# Exploring a minibinder against a class IV aminotransferase

The target is a class IV aminotransferase from Prevotellaceae.

Target sequence: MHQFVETIRIEGRKAINLSLHEARMNATRMHFAPHATPISLQKWLDDAPISDERIKARVVYDADGVCDTTYQTYKRREIQWLRMVEDNNISYTFKSNDRHELDRLLALRNGCDEVLIVKNGLITDTSFTNVAFFDGHKWVTPAQPLLNGTMRQWLLQRGQLTEAQITPASLASFQRIMLFNAMIGAHELELPTTHII

Starting binder: SLLANIETLLDELGRMAREAGNEEAMGKAATYRAEYERMRREGSEENPADRAEIQALMHAVKETPVSVYVQLKAARNGATGLLRD

Here is the predicted structure of the unmutated complex.
Amino acid sequence: MHQFVETIRIEGRKAINLSLHEARMNATRMHFAPHATPISLQKWLDDAPISDERIKARVVYDADGVCDTTYQTYKRREIQWLRMVEDNNISYTFKSNDRHELDRLLALRNGCDEVLIVKNGLITDTSFTNVAFFDGHKWVTPAQPLLNGTMRQWLLQRGQLTEAQITPASLASFQRIMLFNAMIGAHELELPTTHII
Amino acid sequence: SLLANIETLLDELGRMAREAGNEEAMGKAATYRAEYERMRREGSEENPADRAEIQALMHAVKETPVSVYVQLKAARNGATGLLRD
Repeated sequence: MHQFVETIRIEGRKAINLSLHEARMNATRMHFAPHATPISLQKWLDDAPISDERIKARVVYDADGVCDTTYQTYKRREIQWLRMVEDNNISYTFKSNDRHELDRLLALRNGCDEVLIVKNGLITDTSFTNVAFFDGHKWVTPAQPLLNGTMRQWLLQRGQLTEAQITPASLASFQRIMLFNAMIGAHELELPTTHII
Repeated sequence: SLLANIETLLDELGRMAREAGNEEAMGKAATYRAEYERMRREGSEENPADRAEIQALMHAVKETPVSVYVQLKAARNGATGLLRD
């Protein structure tokens, strides 16, 4: 049975964007098992450690339900340089527990800290974040990400991102990139676009 | 603009190379800076041949900061690694 993961930020004793995580989990479950009934994550998150720090809750699930939960203090690693890599065959539409293809691309970083994945001529994601680019006026996110991350959904719902197709050639039109996911909020991890090689 | 991006990278490379004491990178930075200054004086990004030459310089410049970055990161980790855990 295929396993999937929800990575949920817990801060101030609250799970951030829990309803988006639940919706993605249940949509994934129903895709593979159309008769699955929705399940809630609140019960499994009530046991999270009480901490002043950002907590990463890792929920492994399959079509039948939650398989495992783990918690750890989250410390963001330093990222300053990104290497563009092309893979036209990669798919990560569902947040699989098997990250083999993403890890293979990450190994191509060759001195950089992360990769920026180009699929069919379009910029998508890094190995573990969505991205958005600043054009001097607004933040633009790839319209066809590898993964529709919960933070990406939240930012779109609040009107903070505009979707577009972004090519490597168009990077000259943008001054900054931000990297974000469920654990890393908007503007927490920003780089100048000159750091994409 | 391509020239503005090259200038930004060259400024950063110069600073990083001096911080690292990396004489090879300082030499490359000086070479690229001279080429950049020539292109800035004599060329135009709107001219196709000049633009192609500017793009080639950008490509050549991009890899050098990363190599110095790796060196600086390793030295910082050594200094902050305190007593070799």

All structures and binding effects here are computed rather than measured, and would need checking by experiment.

## 1. A60E and R84S

Q: What do the binder substitutions A60E and R84S do?

A: Predicted binding is far weaker, so the starting design remains the parent, the best design so far. Neither A60 in helix 3 nor R84 in a loop has a steady target contact, and the variant cannot be placed reliably. Contacts do not explain this loss.

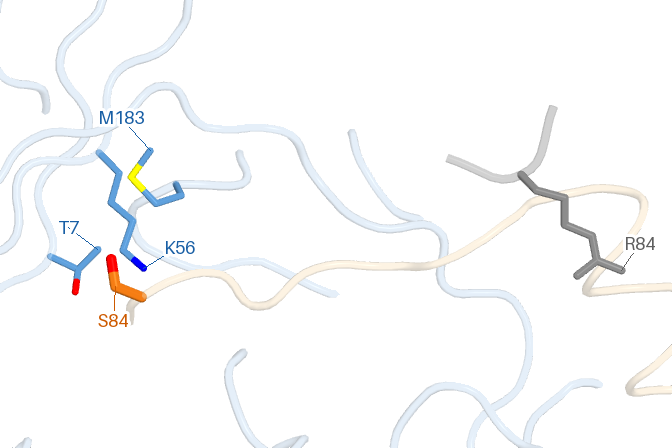
R84S overlaid on the parent's pose with target T7, K56 and M183, showing the old side chain in gray, the new in orange and target residues in blue. These views use one predicted model apiece and draw its polar contacts as dashes; only those that persist from model to model count as bonds in the text.

## 2. N5Y and K62L

Q: How does the binder fare with N5Y and K62L?

A: The modelled interface deteriorates sharply. In the parent, N5 in helix 1 touches target T194, and K62 in helix 3 touches target I197. The variant has no dependable placement; the added bulk or the lost charge could be responsible.

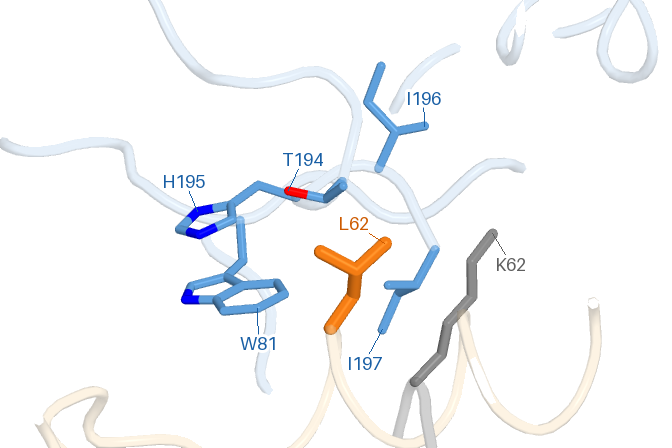
K62L overlaid on the parent's pose, with target W81, T194 and I197.

## 3. E63R and Y69F

Q: What follows from E63R and Y69F in helix 3?

A: Predicted binding is much weaker, with no convincing pose. Binder E63 forms a salt bridge with target R83, which an arginine would probably repel. Phenylalanine also lacks the hydroxyl that lets binder Y69 hydrogen-bond to target D113.

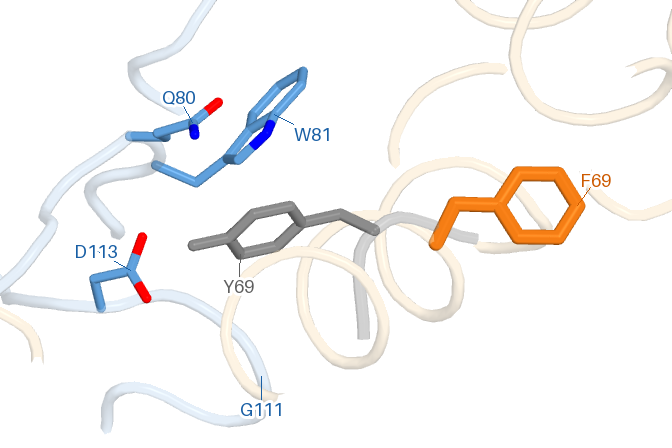
Y69F overlaid on the parent's pose, with target Q80, W81 and D113.

## 4. I54M and P65R

Q: What happens with I54M and P65R in helix 3?

A: The modelled interface improves greatly, and this variant becomes the parent. Binder position 54 has no steady contact, while 65 keeps touching target W81. Binder K62 gains contact with target W81 and T194, and binder E63 with target I197. Binder L9 leaves target W81, and binder E12 loses its hydrogen bond to target H195. Removing proline plausibly steadies the helix, though neither substitution is tested alone.

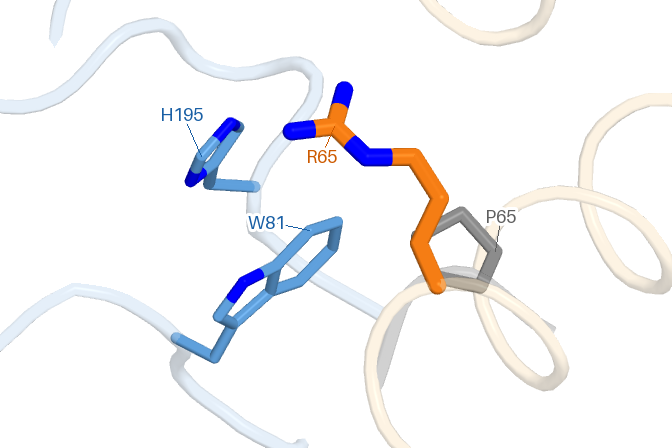
P65R with target W81 and H195.

## 5. R65I and T80D

Q: How do R65I and T80D compare with the parent?

A: Predicted binding is stronger, and both are carried forward. Binder position 65 still rests against target W81, loop position 80 has no steady contact, and binder E12 regains its hydrogen bond to target H195. A nonpolar side chain may suit the tryptophan ring better.

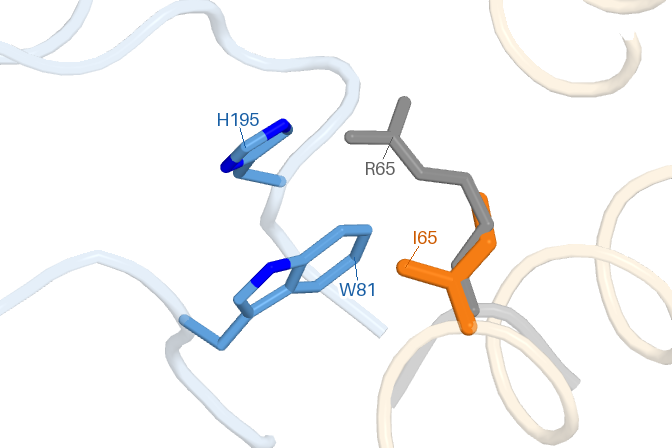
R65I with target W81 and H195.

## 6. E12D and D80N

Q: What is the effect of E12D and D80N?

A: Predicted binding is essentially unchanged, and the parent stays. The shorter D12 in binder helix 1 loses the hydrogen bond to target H195, suggesting that bond is dispensable. Binder position 80 still has no steady partner.

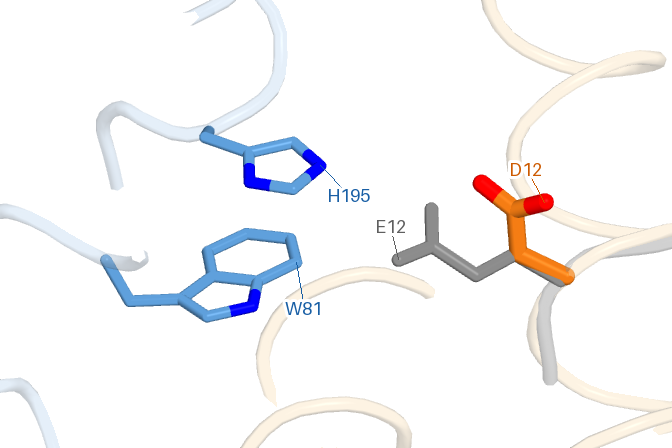
E12D with target W81 and H195.

## 7. E53A and I65V

Q: What do E53A and I65V change?

A: The modelled interface holds level, and neither is kept. Binder position 53 in helix 3 has no lasting contact either way. Valine meets target W81 as isoleucine does, so a smaller nonpolar group appears sufficient.

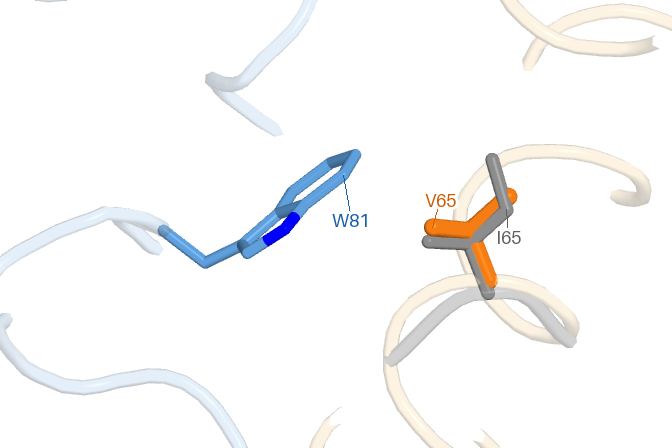
I65V with target W81.

## 8. K62V and D85Y

Q: How does the binder respond to K62V and D85Y?

A: Predicted binding weakens greatly. The parent's K62 lies against target W81, T194 and I197 and hydrogen-bonds to the backbone of target T194 and I196. Valine retains only the I197 contact, the binder shifts, and its V66 leaves target W81 and C112. Binder loop position 85 has no steady contact, making the lost lysine the likelier cause.

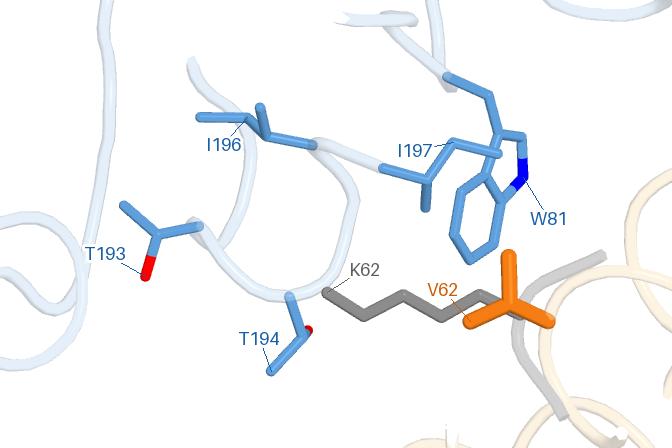
K62V with target W81, T194, I196 and I197.

## 9. L9N and E12R

Q: What comes of L9N and E12R in helix 1?

A: The modelled interface deteriorates badly. Binder L9's contact with target T194 and binder E12's hydrogen bond to target H195 give way to glancing contacts with those residues and target W81. Binder E63 also leaves target I197. Since variant 6 tolerates losing that bond, the missing leucine or added positive charge may matter more.

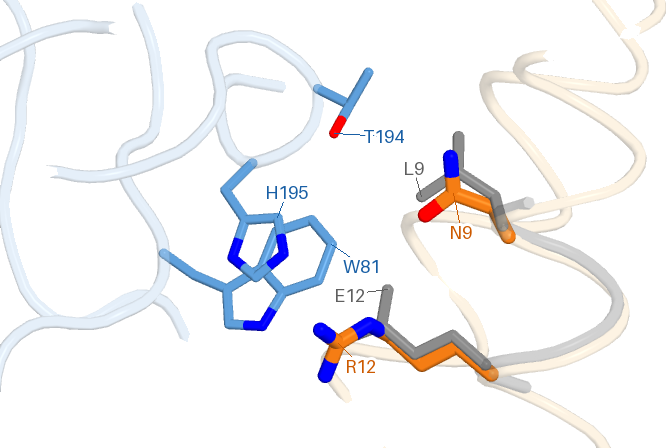
E12R and L9N with target W81, T194 and H195.

## 10. E12P and V66K

Q: Where do E12P and V66K lead?

A: To far weaker predicted binding, without a reliable pose. Binder V66 nestles among target W81, G111, C112 and I197, where a long, charged lysine probably fits poorly. Proline removes the binder side chain that bonds to target H195 and may distort helix 1.

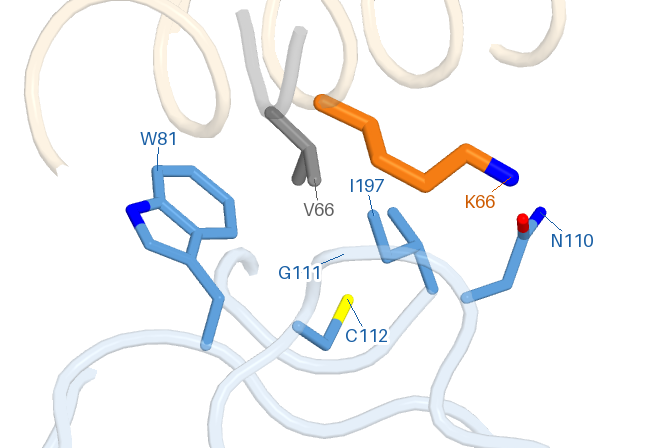
V66K with target W81, G111, C112 and I197.

## 11. E63D and R84D

Q: How do E63D and R84D affect the binder?

A: Predicted binding is much weaker. Binder position 63 loses its salt bridge to target R83 and its contact with target I197, while binder position 84 remains without a steady partner. Aspartate keeps glutamate's charge but apparently lacks its reach.

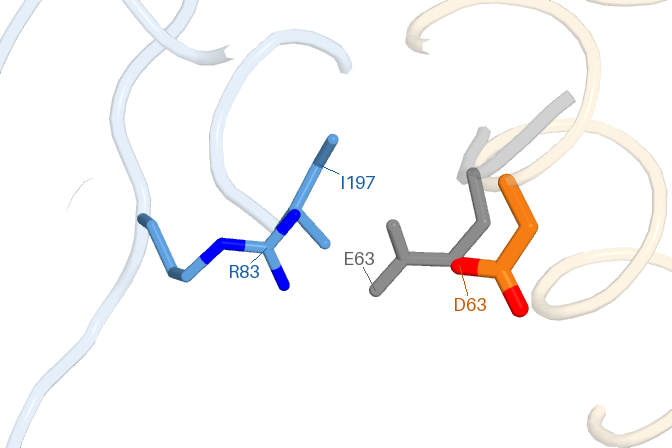
E63D with target R83 and I197.

## 12. I65M and Y69F

Q: What results from pairing I65M with Y69F?

A: The modelled interface deteriorates. Binder M65 still touches target W81, and binder F69 still lies against target Q80, W81 and D113, but the hydrogen bond to D113 disappears. That loss is a likely cause, although methionine may contribute.

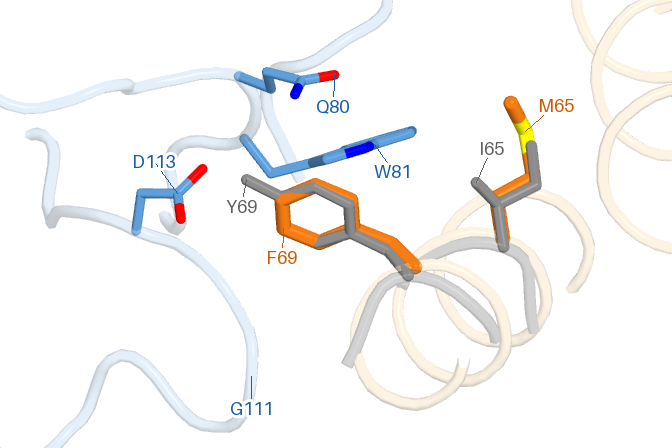
Y69F and I65M with target Q80, W81 and D113.

## 13. V66I and K73R

Q: What about V66I and K73R in helix 3?

A: Predicted binding stays about the same, so the parent is retained. Binder I66 keeps valine's neighbours. Binder R73 preserves the salt bridge to target D113 and adds a hydrogen bond to the target G111 backbone, while binder H59 settles against target I197. The extra contacts bring no evident benefit.

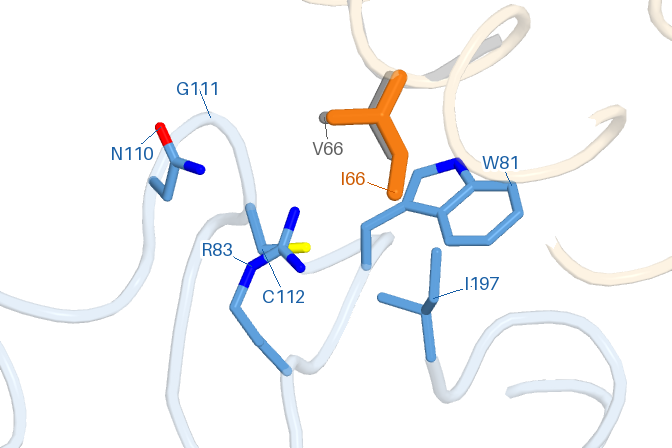
V66I with target W81, G111, C112 and I197.

## 14. I65L and Y69H

Q: How does a variant with I65L and Y69H perform?

A: Its modelled interface is comparable, and the parent stays. Leucine maintains contact with target W81. Histidine keeps tyrosine's contacts, including the hydrogen bond to target D113, supporting the idea that this site favors a ring with a hydrogen-bond donor.

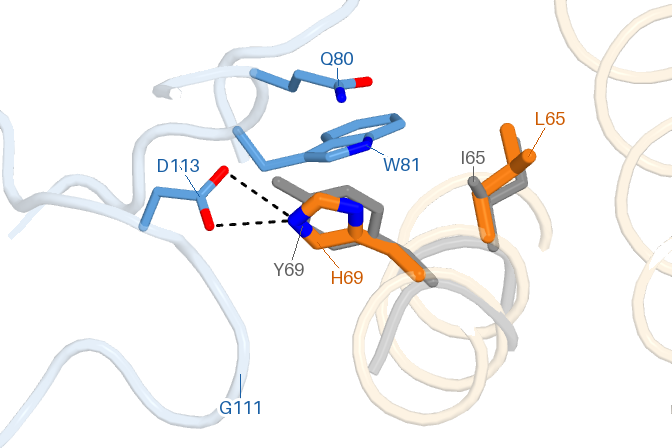
Y69H and I65L with target Q80, W81 and D113.

## 15. E12Y and Y69T

Q: What do E12Y and Y69T do together?

A: They weaken predicted binding. Binder Y12 trades the hydrogen bond for packing against target W81 and H195, while binder T69 loses steady contact with target Q80, W81 and D113. Threonine has a hydroxyl but is probably too short to use it here.

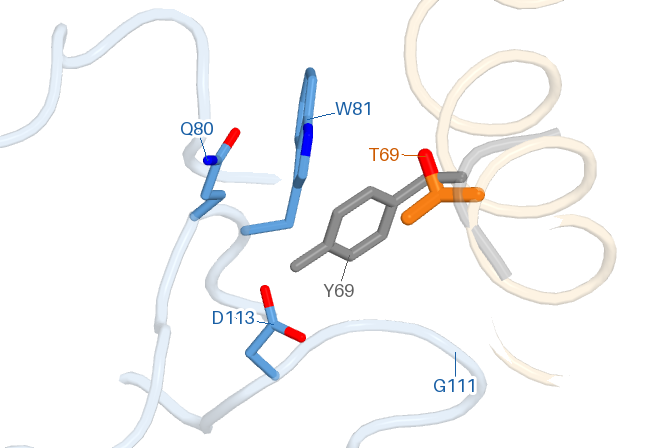
Y69T with target Q80, W81 and D113.

## 16. H59R and D80T

Q: What is the outcome of H59R and D80T?

A: Predicted binding hardly moves, and neither is kept. Binder position 59 in helix 3 only grazes target I197 either way, and binder position 80 has no steady contact. Restoring threonine without apparent cost suggests that R65I drives the gain in variant 5.

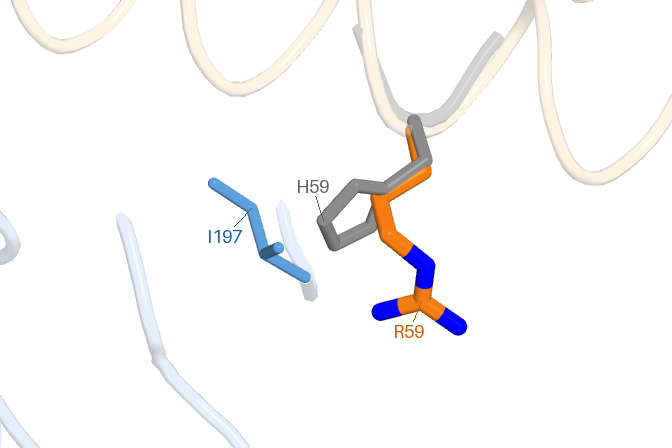
H59R with target I197.

## 17. H59V and V66W

Q: How do H59V and V66W play out?

A: The modelled interface deteriorates severely. Binder V59 no longer grazes target I197. Binder W66 keeps target C112 and I197 but exchanges target W81 and G111 for N110. The pose moves, separating binder K62 from target W81 and I197 and breaking binder E63's salt bridge to target R83. Tryptophan is probably too bulky here.

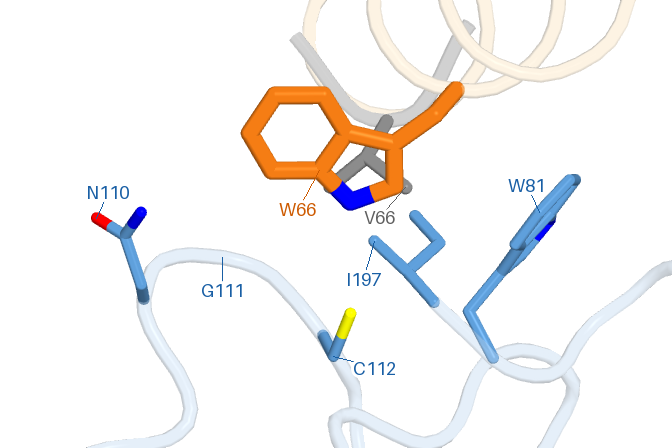
V66W with target W81, N110, G111, C112 and I197.

## What this target wants

The best design is variant 5, with far stronger predicted binding than the start and the net substitutions I54M, P65I and T80D.

Final binder: SLLANIETLLDELGRMAREAGNEEAMGKAATYRAEYERMRREGSEENPADRAEMQALMHAVKETIVSVYVQLKAARNGADGLLRD

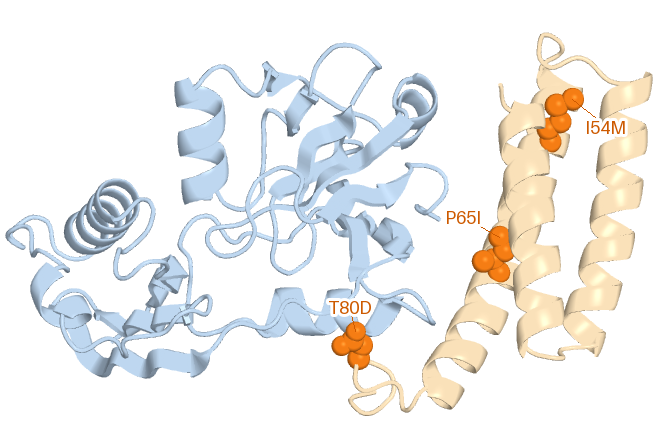
The final complex, with the target pale blue, the binder pale orange and side chains that differ from the start as orange spheres.

The predictions favor an interface carried by binder helix 3, although paired substitutions make each preference an inference. They favor lysine at binder position 62 to reach the target backbone at T194 and I196, and glutamate at 63 to reach target R83. Beside target W81, they favor isoleucine, valine or leucine at binder position 65, and valine or isoleucine at 66. Target D113 is served by tyrosine or histidine at binder position 69, and lysine or arginine at 73. In helix 1, binder L9 appears worth keeping against target T194, whereas binder E12's hydrogen bond seems optional.

The predictions argue against proline in the binder's contacting helices, nonpolar replacements at 62, a shortened or reversed charge at 63, charge or great bulk at 66, and a side chain at 69 that cannot hydrogen-bond to target D113.